# Mutational analysis of a nanobody designed against a hydrolase

Target, a hydrolase: MIYCFDIDGTICTLTFNSSYEKAQPFPEMLKKINSLYDEGHRIIFFTARGCTSGIDHTDLTLRQLEEWGVKYHELIMNRKPHYDLLVDDKAINVEDFKRATGLK

Starting nanobody (VHH), numbered sequentially along the chain: QVQLQESGGGLEQPGGSLRLSCATSGVFLYVEAMGWYRQAPGKQRELVATFRSSSSIRYADFVEGRFTISRDNAKNTVYLQMNGLRPEDTAVYYCHALLRLSEGQVFRHYWGQGTQVTVSS

Predicted complex (target, then binder):
């Protein structure tokens, strides 16, 4: 399968005032993503970081993904709009994903 | 389209030397990072050395000055000179590229097939 994951609130903590350098990873989520990668699934990260502010957070984001040890095929920056709620036929909430995959 | 092919692996004695080469083909418009990773049996893949688009070079701490990354832009080839080899360096070595695509908004990882390096104990 091809999985597209958000970053903030999905694989790491939300941060105050877009202080993304302070984000802390969710180890069990990262472990699950790496398992999906090792099983041959394609992993894409799609983030809205900087889309409202116009600040480019690419270098920080690439460094964090490397430091956190998550395996992925692509990172997409600066294309995701800011929204409050996504309605889509191929979307799942993080909590429902955790339940469906046995994460705590 | 984009392909990475490693060569230069083999069997070596402790203290010996090997030079790995990574030939690249396809369209390399914007290279964000390019270098070498390794994976020993039962361990996770780990960084060895990489060039970044800022022309900075990073080495993993375990390299301890023994390995040198270099490139020949005319040949689209990246090298890893490995000196002072130790049994702990035994692993499959992968060439890696992180390319910036689609007006610089998409960043994609590419990996070679790997070349085996074995250092006798």
């Amino acid at each position: 399968m091809i999985y597209c994951f958000d970053i903030d609130g999905t694989i790491c903590t939300l941060t105050f005032n877009s202080s993304y350098e302070k984000a802390q990873p969710f180890p069990e989520m990262l472990k699950k993503i790496n398992s999906l990668y090792d099983e041959g699934h394609r992993i894409i990260f799609f983030t809205a970081r900087g889309c409202t502010s116009g600040i480019d957070h690419t270098d920080l984001t690439l460094r964090q993904l490397e430091e956190w040890g998550v395996k992925y095929h692509e990172l997409i920056m600066n294309r995701k709009p800011h929204y409050d709620l996504l309605v889509d036929d191929k979307a799942i909430n993080v909590e429902d994903f955790k339940r469906a995959t046995g994460l705590k | 389209q984009v392909q990475l092919q490693e060569s230069g692996g083999g069997l070596e004695q402790p203290g010996g030397s090997l030079r790995l080469s990574c030939a690249t083909s396809g369209v390399f418009l914007y290279v964000e990072a390019m270098g070498w990773y390794r994976q020993a049996p039962g361990k996770q893949r780990e960084l060895v050395a990489t060039f970044r688009s800022s022309s900075s070079i990073r080495y993993a701490d375990f390299v301890e000055g023994r390995f040198t990354i270099s490139r020949d832009n005319a040949k689209n080839t990246v090298y890893l000179q490995m000196n002072g080899l130790r049994p702990e360096d035994t692993a499959v070595y992968y060439c890696h590229a992180l390319l910036r695509l689609s007006e610089g908004q998409v960043f994609r990882h590419y990996w070679g097939q790997g070349t085996q390096v074995t250092v006798s104990s």

All structures and binding outcomes described here come from computation, and none has been measured.

## 1. V106I and F107I

Both mutations lie in the binder's CDR3. V106 rests against target I76, while F107 contacts target T58, L62 and M77 and forms a backbone hydrogen bond with L75. If both were made, binding would probably improve, so this mutant becomes the running best.

I106 now lies against target E74. I107 keeps the phenylalanine's contacts and adds packing with L75, and binder R100 gains a salt bridge to target D56. A branched aliphatic residue may fit this largely nonpolar patch better than a ring, although neither mutation is isolated.

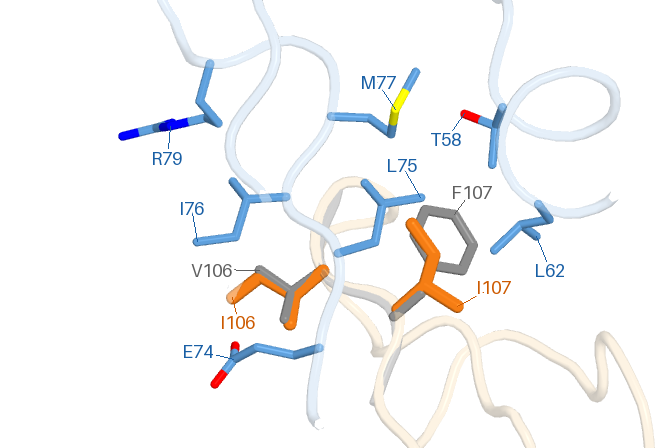
V106I and F107I near target T58, L62, E74, L75, I76 and M77, with old side chains gray, new ones orange and target residues blue. Here and below, any dashes link polar atoms that lie close in one sampled model; some don't hold up in repeat predictions, and the text doesn't count them.

## 2. R52F and Q105N

In CDR2, R52 forms a salt bridge with target E66. In CDR3, Q105 pairs its backbone with target M77 and touches M77, N78 and R79. The predicted consequence of R52F and Q105N is a gain in binding, and both are carried forward.

F52 lies across L62, R63 and E66 of the target helix, while N105 retains the backbone bond and the R79 contact. Binder L47 and T50 now reach E66, though binder R58 and R100 lose their salt bridges. Covering the helix may be worth more than exposed ion pairs, but the credit cannot be divided between the mutations.

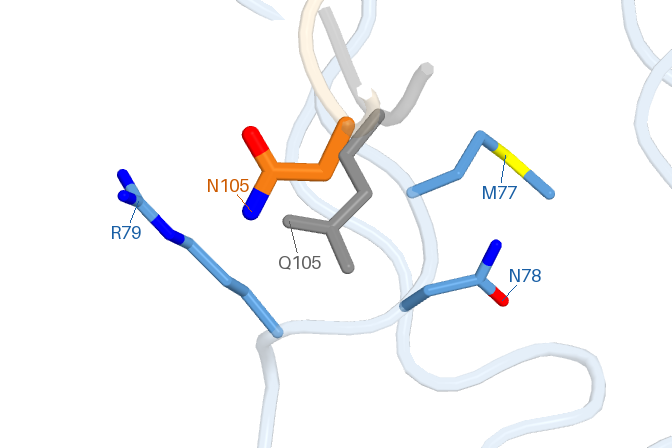
Q105N beside target M77, N78 and R79.

## 3. S55G and S56P

Of these CDR2 serines, S55 has no lasting target contact and S56 only grazes target R63. One would expect the double mutant to bind more weakly than the running best, which is retained.

The new residues make no further contacts, but binder L47 and T50 lose target E66, and binder E32 approaches the like-charged target D59. Glycine loosens a backbone and proline constrains it, so the pair may reshape the loop and displace its neighbours.

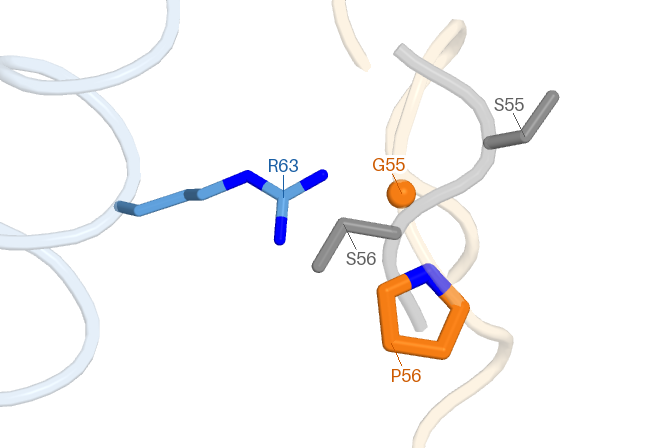
S55G and S56P near target R63.

## 4. R58N

Binder R58, in CDR2, leans against target E66 and E67. If it were replaced by asparagine, binding would probably be stronger, and R58N joins the running best.

N58 hydrogen-bonds to E66. Elsewhere, binder L98 meets target Y72 and binder R100 regains its salt bridge to target D56. A short amide may serve the glutamate better than a long, flexible arginine, despite the arginine's complementary charge.

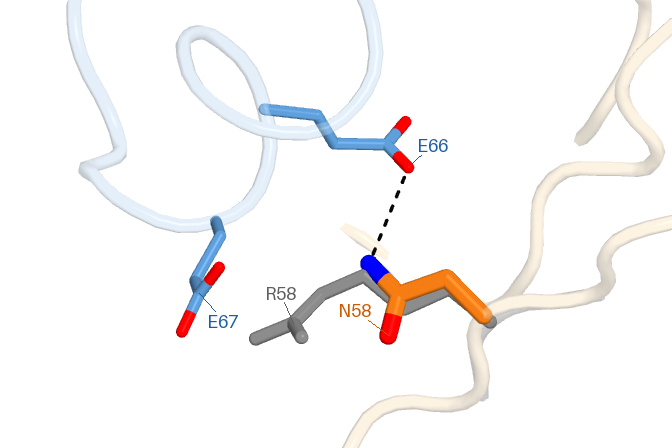
R58N beside target E66 and E67.

## 5. T50S

Binder T50 both hydrogen-bonds to target E66 and presses against it. The computed consequence of T50S is a large loss of binding, and threonine stays.

Serine keeps the hydrogen bond but not the packing. Binder L98, R100 and I107 also lose contacts with target Y72, D56 and T58, respectively. The threonine methyl group probably fills space and orients the hydroxyl, helping to seat the wider interface.

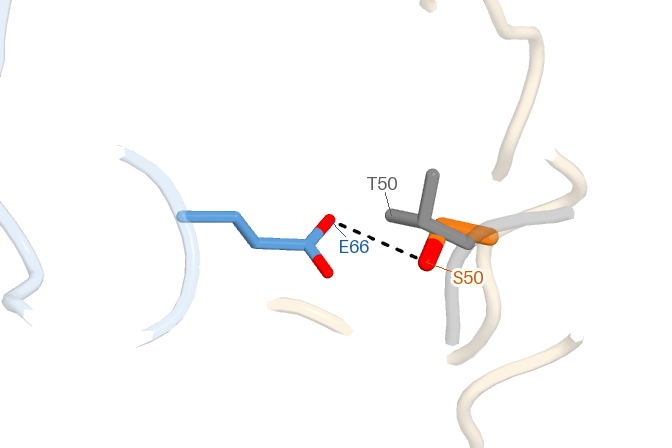
T50S beside target E66.

## 6. N105W

Binder N105 makes a backbone hydrogen bond with target M77 and touches R79. One would expect the N105W mutant to bind more tightly than the running best, which it therefore replaces.

W105 has the same partners, while binder R100 loses its salt bridge and binder I107 leaves target L62. The contacts alone do not explain the gain. An indole lying against an arginine could, however, offer broad packing and a cation–π interaction.

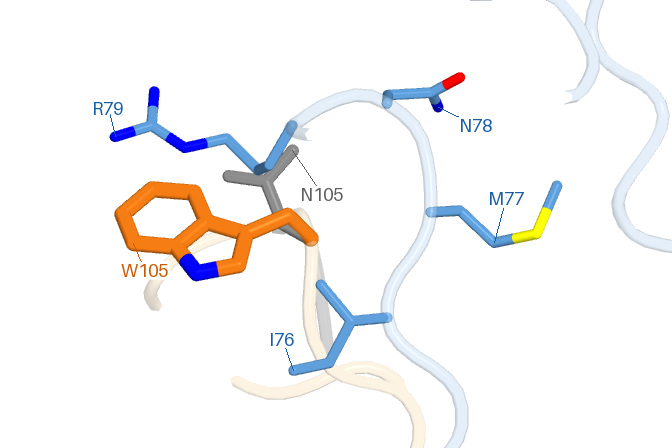
N105W among target I76, M77, N78 and R79.

## 7. R108K

R108, in CDR3, lies against target E74 and forms a salt bridge with it, close to the like-charged target R42. If R108K were made, binding would probably be compromised, so arginine is kept.

Lysine still touches E74 and remains near R42, but the salt bridge disappears. Positive charge alone seems insufficient, perhaps because the reach and shape of the guanidinium group are needed to engage the carboxylate.

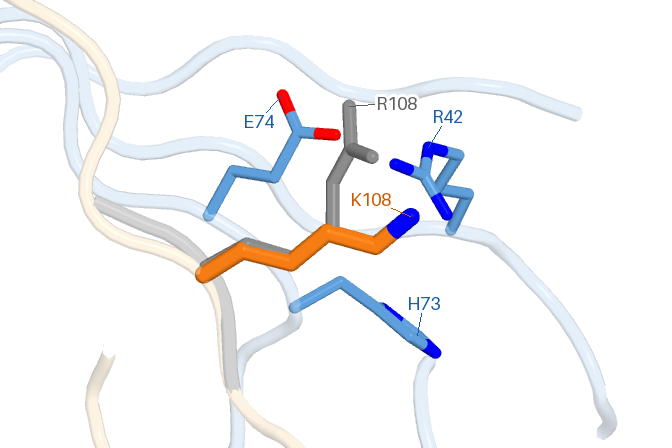
R108K near target R42, H73 and E74.

## 8. S54N and N58P

In CDR2, S54 touches and hydrogen-bonds to target D59, and N58 hydrogen-bonds to target E66. The modelled effect of S54N with N58P is a large loss of binding, and neither is adopted.

N54 preserves the D59 contacts, whereas P58 has no stable partner. Binder T50 also loses E66, which binder Y37 and Y59 contact instead. Proline cannot donate a hydrogen bond and may distort the backbone, making it the likelier cause, though it is not tested alone.

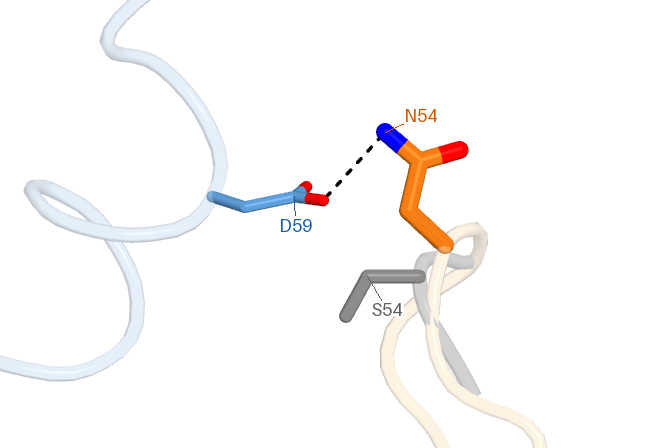
S54N beside target D59.

## 9. F52Y and R108K

Binder F52 covers target L62, R63 and E66, and binder R108 is salt-bridged to target E74. One would expect the F52Y and R108K mutant to bind far more weakly than the running best, which stands.

Y52 keeps the ring's contacts and adds a hydrogen bond to E66, while K108 again lacks the salt bridge. Because R108K alone gives a smaller predicted loss, tyrosine probably adds to the damage. Its hydroxyl may crowd a glutamate already served by binder T50 and N58.

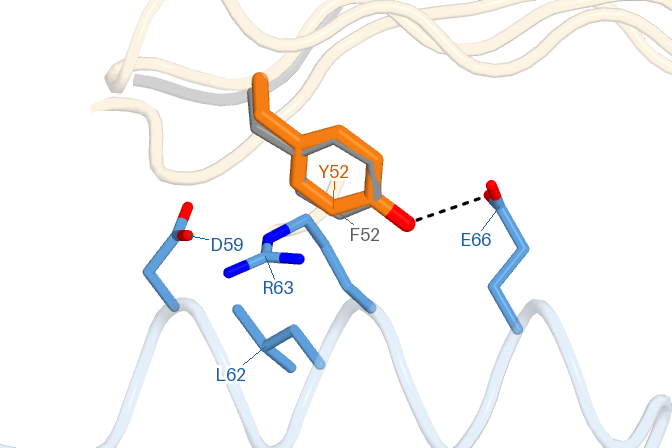
F52Y near target D59, L62, R63 and E66.

## 10. F52L

This mutation exchanges the binder's ring over target L62, R63 and E66 for an aliphatic side chain. If F52L were made, binding would probably be severely weakened, so phenylalanine remains.

L52 merely brushes E66, binder L47 and T50 lose that residue, and binder E32 nears the like-charged target D59. Hydrophobicity is apparently not enough, and a flat ring may be needed to span the helix.

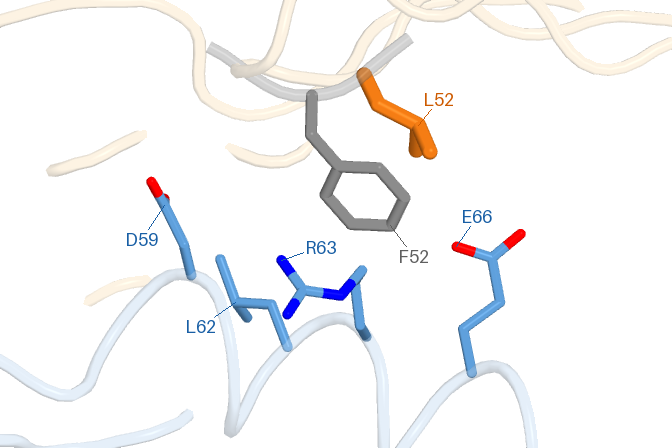
F52L near target D59, L62, R63 and E66.

## 11. I106T

Binder I106 rests against E74 on the target strand. I106T is predicted to make essentially no difference to binding, and the running best keeps isoleucine.

T106 maintains the E74 contact, and binder I107 regains target L62. Both isoleucine and threonine are β-branched and favour an extended backbone, which may matter more here than polarity.

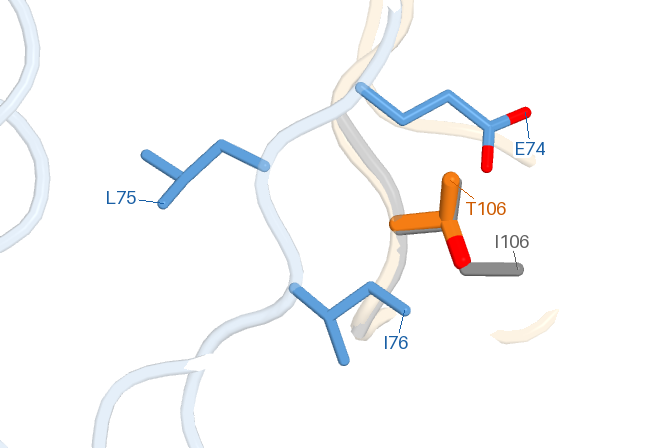
I106T beside target E74, L75 and I76.

## 12. E32D and T50I

E32, in CDR1, touches target L62, and binder T50 contacts and hydrogen-bonds to target E66. One would expect the double mutant to bind less tightly than the running best, so both mutations are set aside.

D32 still reaches L62, and I50 touches E66 without a hydrogen bond. Binder L98 loses target Y72, and binder R100 loses a hydrogen bond to target T58. Together with T50S, this suggests that position 50 uses both hydroxyl and methyl, although E32D may contribute.

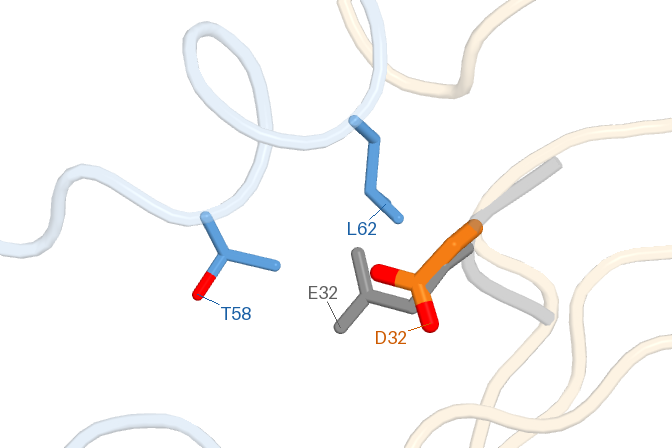
E32D near target T58 and L62.

## 13. I106P

Binder I106 contacts target E74 and sits between two residues that form backbone bonds with the target. If it became proline, binding would probably be greatly impaired, and the running best is unchanged.

No reliable bound arrangement is predicted, so new contacts cannot be assigned. Proline lacks an amide hydrogen and restricts the backbone, which plausibly disrupts the pairing of CDR3 with the target strand.

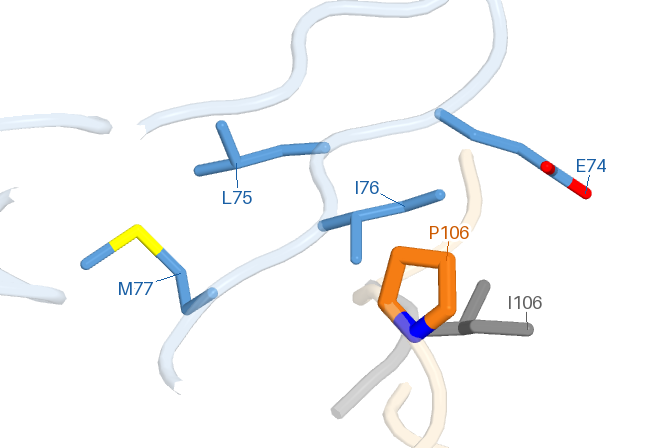
I106P, overlaid on the earlier design's pose, near target E74, L75, I76 and M77.

## 14. I106F and R108L

Binder I106 and R108 both touch target E74, the arginine also through a salt bridge. The predicted result of I106F with R108L is a large loss of binding, and neither is carried forward.

F106 contacts target I76 instead, L108 touches E74 without pairing its charge, and binder L98 loses target Y72. The missing salt bridge probably contributes, as with R108K, but the bulky, non-β-branched F106 may share responsibility.

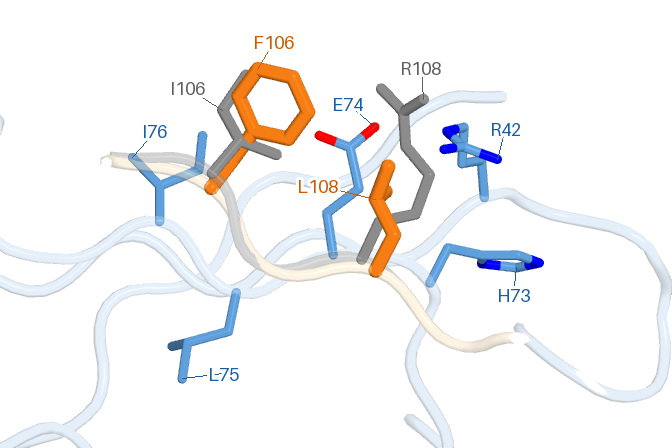
I106F and R108L near target R42, H73, E74, L75 and I76.

## 15. N58L and W105Y

Binder N58 hydrogen-bonds to target E66, while binder W105 pairs its backbone with target M77 and lies against R79. One would expect the N58L and W105Y mutant to bind much more weakly, leaving the running best in place.

L58 touches target E66 and E67 without a hydrogen bond, and binder F52 loses E66. Y105 keeps the tryptophan's partners. Either the lost amide or the smaller ring could be responsible.

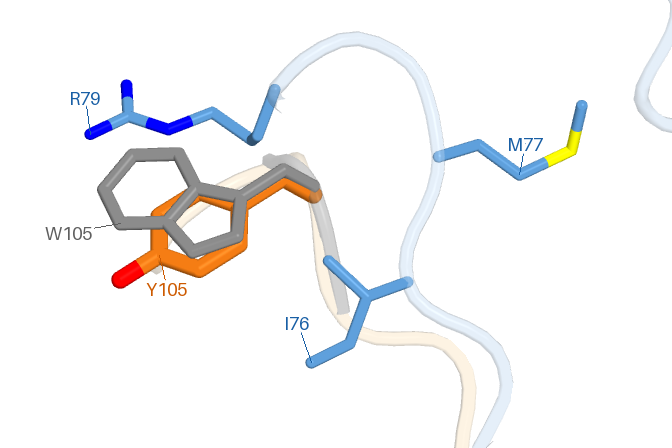
W105Y near target I76, M77 and R79.

## 16. W105L

Here the binder's W105, which contacts target M77 and R79, is mutated alone. If W105L were made, binding would probably fall sharply, so tryptophan is retained.

L105 keeps the backbone bond and the R79 contact, and only the contact of binder L98 with target Y72 disappears. These changes hardly account for so large an effect. With N105W, the result suggests that R79 favours a broad aromatic face.

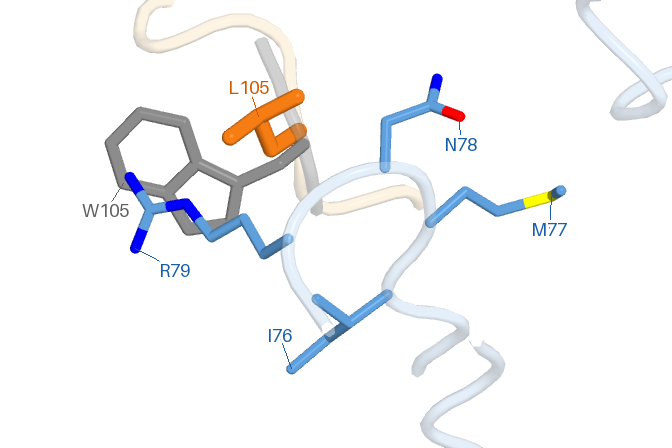
W105L among target I76, M77, N78 and R79.

## The final design and the target's preferences

The best design overall is mutant 6, which carries R52F, R58N, Q105W, V106I and F107I. It has a confidently modelled interface and is predicted to bind far better than the starting nanobody.

Final sequence: QVQLQESGGGLEQPGGSLRLSCATSGVFLYVEAMGWYRQAPGKQRELVATFFSSSSINYADFVEGRFTISRDNAKNTVYLQMNGLRPEDTAVYYCHALLRLSEGWIIRHYWGQGTQVTVSS

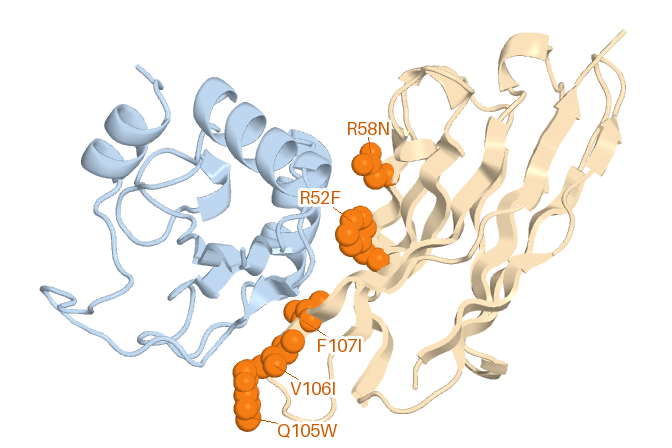
The final complex, with the target pale blue, the binder pale orange and side chains that differ from the start as orange spheres.

Along the target's Y72–R79 segment, the predictions favour an extended CDR3 whose residues 105, 107 and 109 form backbone bonds with target M77, L75 and H73. They favour tryptophan at binder position 105 against target R79, and arginine at 108 for the salt bridge with target E74. Position 106 accepts isoleucine or threonine. Isoleucine at 107 fits against target L75, although it is never tested alone.

On the target helix, the predictions favour phenylalanine at binder position 52 across L62, R63 and E66, with threonine at 50 and asparagine at 58 hydrogen-bonding to E66. Binder L47 supports this site, and binder S54 engages target D59.

The predictions disfavour proline at binder position 106, leucine at 52 or 105, serine at 50 and lysine at 108. Evidence from paired mutations also argues, less firmly, against proline in CDR2, tyrosine at 52 and nonpolar residues at 50, 58 or 108. At this modelled interface, keeping a residue's charge or hydrophobicity is often not enough unless its shape is kept too.